The surface covered by this binder was a largely hydrophobic patch of helices and loops, with two neighboring tryptophans at the end of the chain. It belonged to the target, a Cro/CI family transcriptional regulator from Enterobacteriaceae, or possibly one domain of it.

Target sequence: MNIAQHLAATLKTLRQQRGWSLSRLAEETGVSKAMLGQIERNESSPTVATLWKIATGLNVPFSAFIVRTPAPRPPRLIRSSRRWW

Starting design, a helical minibinder of 94 residues: SISKYLKELLKLLEKGKLSEKDLRKIGKVVIKILKSSGYEKQEKEVKKLLKKDPKKVLKAVAKNADFFIRSGSKDVKEAVYMIIYVVEKLAENQ

Nothing here was measured: the structures were predicted, and each outcome came from comparing computed interfaces. Every step edited the baseline, meaning the best binder up to that point.

## Step 1: Two glutamates on helix 5

E88L/E92Y was predicted to be deleterious. The binder's E88 had touched target I3 and formed a salt bridge with target R68, while its E92 hydrogen-bonded to the target backbone at I3 and A4. The variant could not be placed reliably, so blaming the lost carboxylates is only an inference. Both edits were dropped.

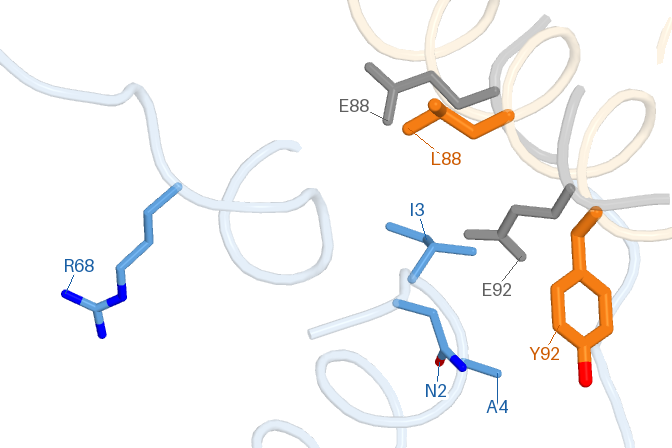
E88L/E92Y, with old side chains in gray, new ones in orange, and target N2, I3, A4 and R68 in blue. Each close-up shows one of several predicted models, with close polar atoms joined by dashes; the description keeps to bonds found in a majority of the models.

## Step 2: Charges on helices 3 and 5

For Q42E/Y81R/K89R, the prediction was strongly deleterious, and the baseline stood. Binder Q42 had rested against target W85, binder Y81 against target S63, I66 and V67, and binder K89 against target S45. A charge may fit poorly where the tyrosine ring met hydrophobic side chains, but with three edits and no dependable model of the complex, the cause stayed open.

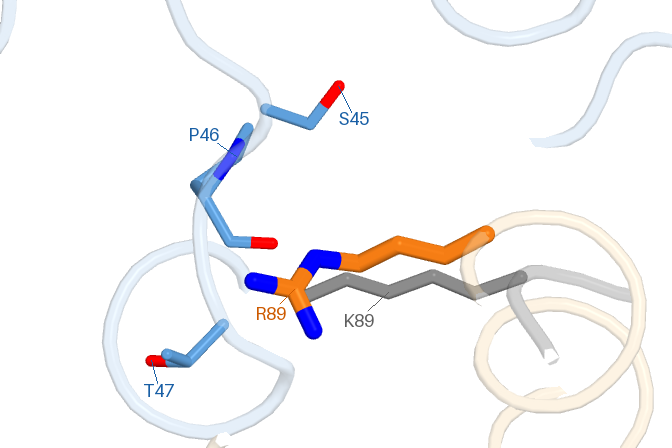
K89R beside target S45, P46 and T47.

## Step 3: Two rings and a lysine

K63E/F68A/Y81K was also predicted to be strongly deleterious and was discarded. On binder helix 4, K63 had no regular partner, but F68 had lain against target W84. Again no trustworthy arrangement emerged. This step and the previous one both put a positive charge at binder position 81, which cast suspicion on that change without isolating it.

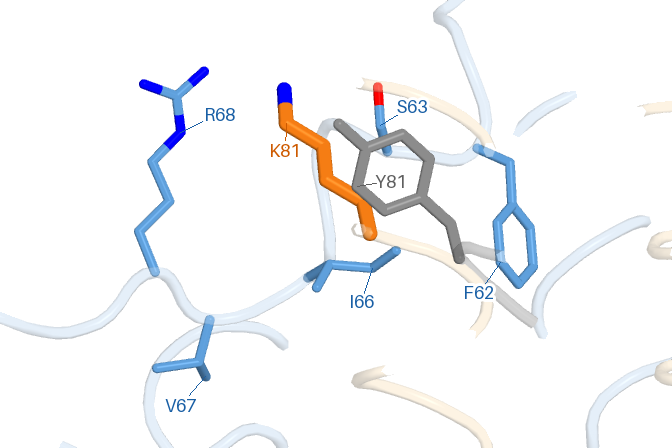
Y81K with target F62, S63, I66, V67 and R68.

## Step 4: Methionine at 89

K89M, on helix 5, was predicted to be beneficial and entered the baseline. Methionine kept the contact with target S45 but gave up lysine's hydrogen bond to the backbone of target P46. Farther off, binder N64 and F68 settled against target W85. An uncharged chain may be easier to bury beside this target loop.

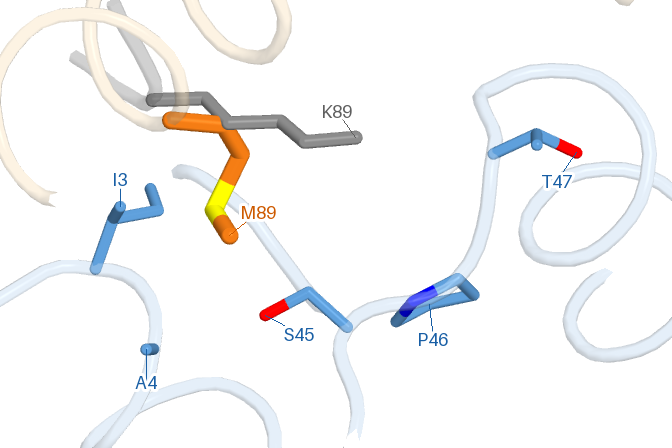
K89M near target I3, A4, S45, P46 and T47.

## Step 5: Edits on three helices

V29T/E45R/E78D came out as beneficial in the prediction, and all three were carried forward. Position 29, on binder helix 2, stayed out of the interface. On helix 3, E45 had only grazed target W85, whereas arginine lay against target W84, a pairing that suits a flat cation and an aromatic ring. On helix 5, D78 retained the contact with target W52, while Y85 lost touch with target F62. This step alone could not apportion the gain.

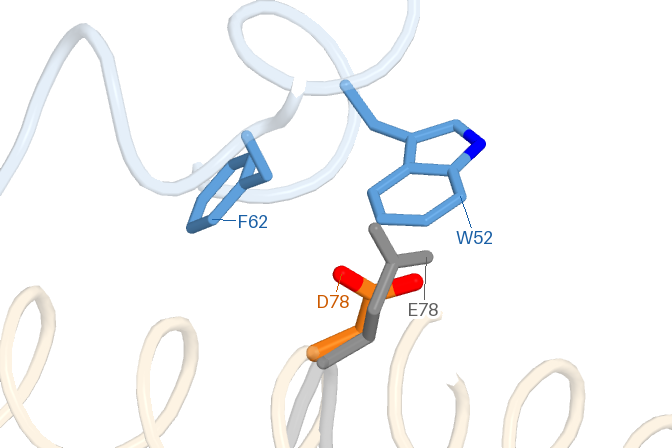
E78D next to target W52 and F62.

## Step 6: Glutamine at 74

K74Q was predicted to be neutral and was not kept. Neither side chain at this helix 5 position engaged the target consistently, so the charge seemed to matter little.

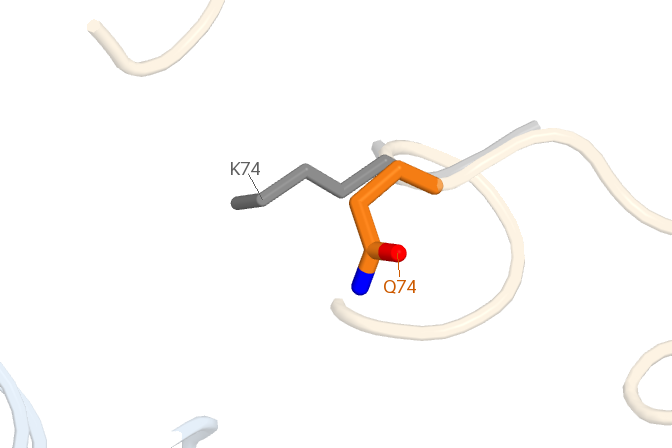
K74Q, with no target residue near enough to draw.

## Step 7: Reversing the charge at 88

The computed effect of E88R was deleterious, so glutamate stayed. Arginine still touched target I3, and it hydrogen-bonded to target T69 and the backbone of target V67. However, the salt bridge with target R68 disappeared, and binder Y81 shifted from target V67 to R68. The new hydrogen bonds apparently did not make up for the lost charge pair.

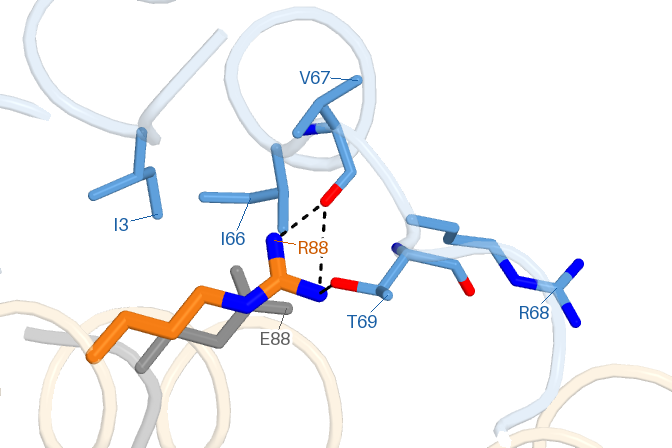
E88R among target I3, I66, V67, R68 and T69.

## Step 8: Side-chain length at 78

D78E, restoring the original residue, was predicted to be deleterious. Aspartate had sat firmly against target W52, while glutamate now only brushed target W52 and F62. With the charge unchanged, the shorter side chain probably fitted this baseline better, and it was retained.

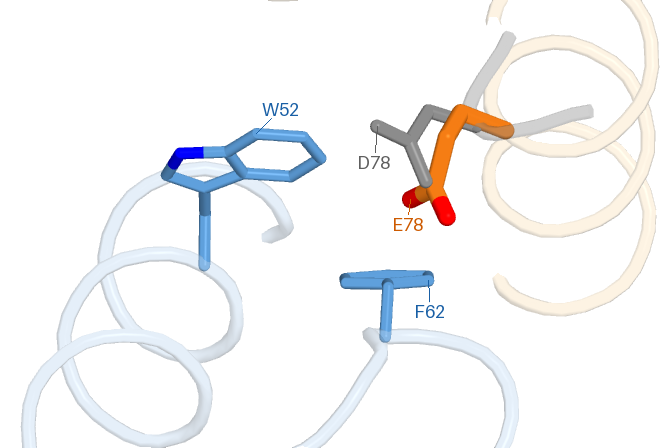
D78E alongside target W52 and F62.

## Step 9: The N terminus and helix 3

I2E/V46L was predicted to be strongly beneficial and became the baseline. In the binder's opening loop, I2 had made no lasting contact, and E2 just reached target W52. On helix 3, V46 had skimmed target W85, and the longer leucine pressed against it.

Elsewhere, binder L13 gained a backbone-to-backbone hydrogen bond with target A49, while binder L10, M89 and E92 lost contact with target V48, S45 and N2, respectively. Better coverage of the tryptophan is a plausible explanation, though neither edit was tested alone.

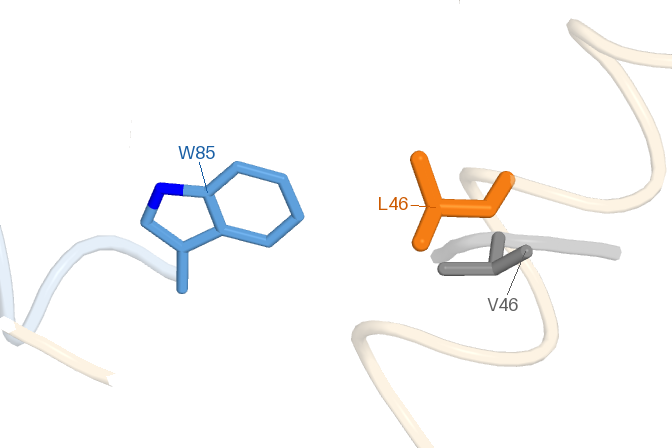
V46L beside target W85.

## Step 10: A hydroxyl at 67

F67Y, on helix 4, had a neutral predicted effect. Tyrosine reached target W85, where phenylalanine had no consistent contact, but the added contact brought no clear gain. The baseline kept F67.

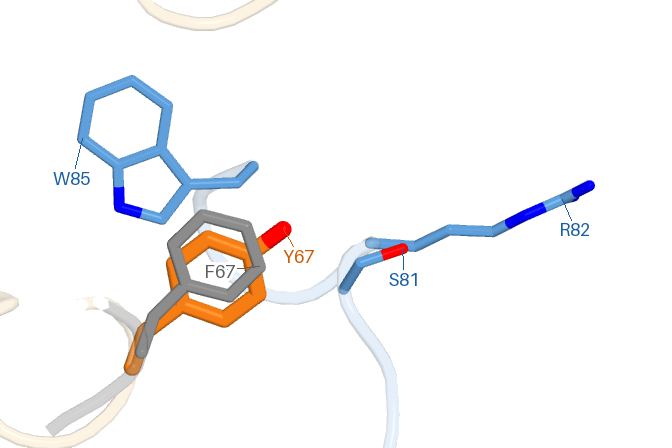
F67Y with target S81, R82 and W85.

## Step 11: Earlier edits combined

Together, F67Y/K74Q/E88R was predicted to be deleterious and was set aside. Binder Y67 and Q74 held no stable target contacts. Binder R88 again exchanged the salt bridge with target R68 for a hydrogen bond to the backbone of target V67. Binder D66 paired with that target arginine instead, and binder M89 met target I3 and S45, without rescuing the design. Since the other two edits had been neutral alone, E88R was the likeliest cause.

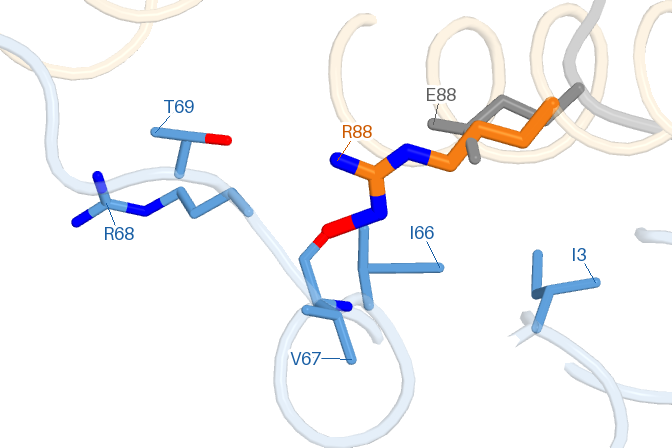
E88R in the combined variant, with target I3, I66, V67, R68 and T69.

## Step 12: Positions 42 and 67

The prediction for Q42E/F67Y was neutral, leaving the baseline unchanged. Binder Q42 had leaned on target W85; glutamate met target W84 instead, and binder Y67 only grazed target W85. This tolerance suggested that Q42E was not the main problem in step 2, although the baseline had since changed.

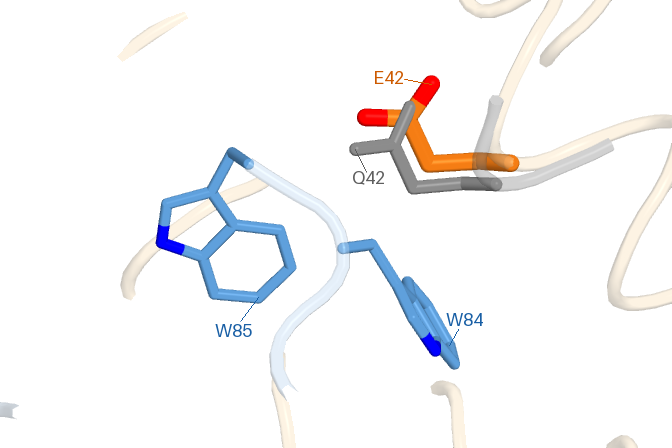
Q42E near target W84 and W85.

## Step 13: An isomer on helix 1

L9I was predicted to be deleterious, and leucine remained. Neither residue made regular contact with the target. Binder R45 even gained a hydrogen bond to the backbone of target W84, and binder M89 regained target S45. The contacts did not explain this result.

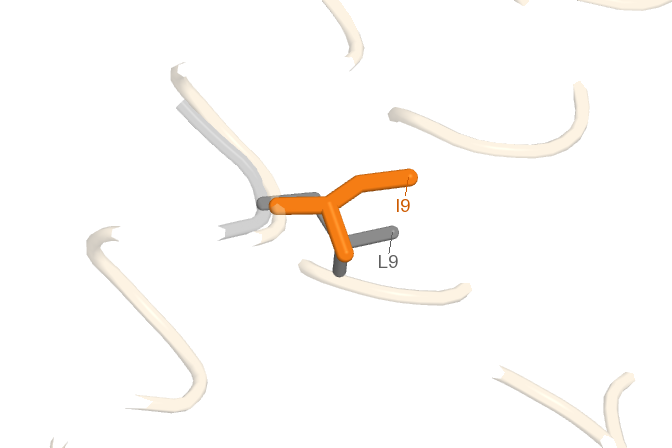
L9I, with no target residue within drawing distance.

## Step 14: One lysine added, one removed

A60K/K74Q came out as neutral in the model and was not adopted. On helix 4, lysine reached target W84 and W85, which alanine in this baseline did not. Binder Q74 lost a faint contact with target W52. As in step 10, more contact with the terminal tryptophans did not guarantee improvement.

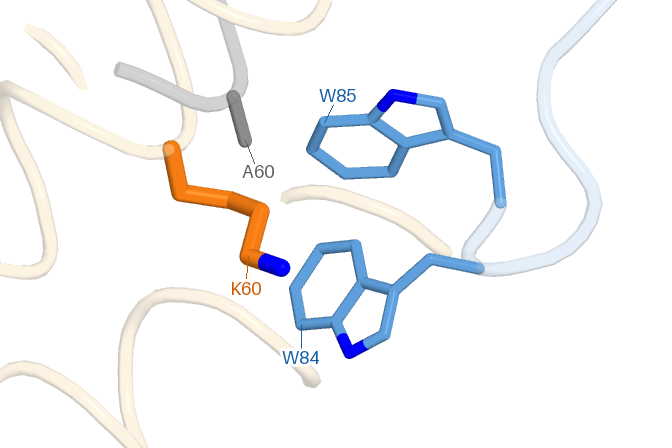
A60K alongside target W84 and W85.

## Step 15: Alanine at 76

Trimming helix 5 with V76A was predicted to be neutral. Neither valine nor alanine had a steady partner on the target, which fitted the lack of effect. Valine stayed.

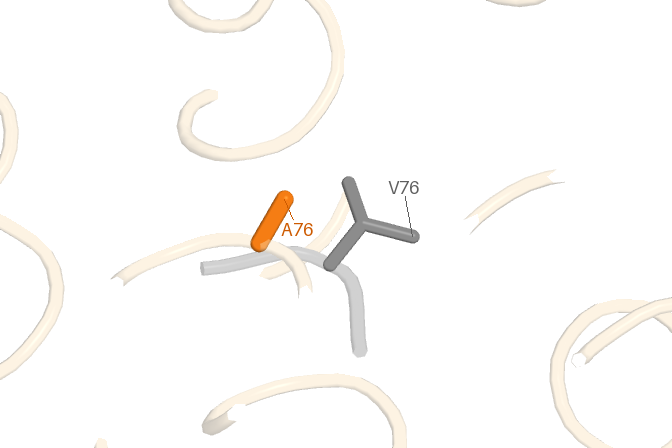
V76A, with no target residue close enough to appear.

## Step 16: Exchanging leucine and valine

L13V/V86L was predicted to be deleterious and was dropped. On binder helix 1, V13 still met target V48, but the backbone hydrogen bond to target A49 was gone. On helix 5, position 86 only brushed target V48 with either residue. Valine branches close to the backbone and may have disturbed that bond, though the two edits were not separated.

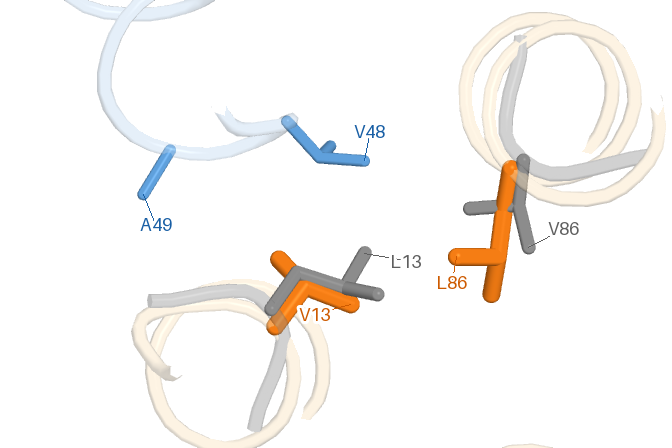
L13V/V86L with target V48 and A49.

## The resulting design

The best design was the baseline from step 9, carrying I2E/V29T/E45R/V46L/E78D/K89M. Together these edits were predicted to be strongly beneficial relative to the start, and the interface was modelled with confidence.

Final sequence: SESKYLKELLKLLEKGKLSEKDLRKIGKTVIKILKSSGYEKQEKRLKKLLKKDPKKVLKAVAKNADFFIRSGSKDVKDAVYMIIYVVEMLAENQ

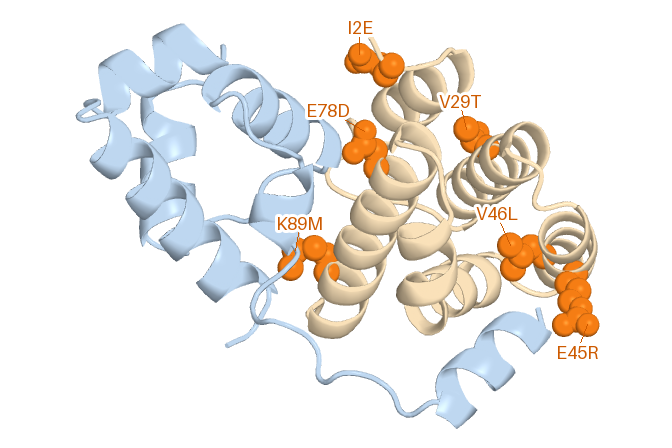
The whole final complex, with the target in pale blue, the binder in pale orange, and side chains that differ from the start as orange spheres.

Binder helix 5 carried the modelled interface. Its Y81, M82, I84 and Y85 covered the target's hydrophobic I3, L7, V48, L51, W52, F62, I66 and V67, and binder Y85 hydrogen-bonded to the backbone of target P46. Of those four binder residues, only Y81 was ever edited. Helix 1 added leucines against target V48 and W52, while helices 3 and 4 gathered around target W85.

In the binder, the predictions favored keeping that aromatic and hydrophobic center, with glutamate at 88 facing target R68, the shorter aspartate at 78 against target W52, and methionine over lysine at 89. With less certainty, because the edits came in groups, they favored leucine at 13 and 46, glutamate at 2 and arginine at 45. They gave no reward for extra tryptophan contacts from positions 60 and 67. They argued against isoleucine at 9, against giving up the negative charge at 88, and probably against replacing the ring at 81 with a positive side chain.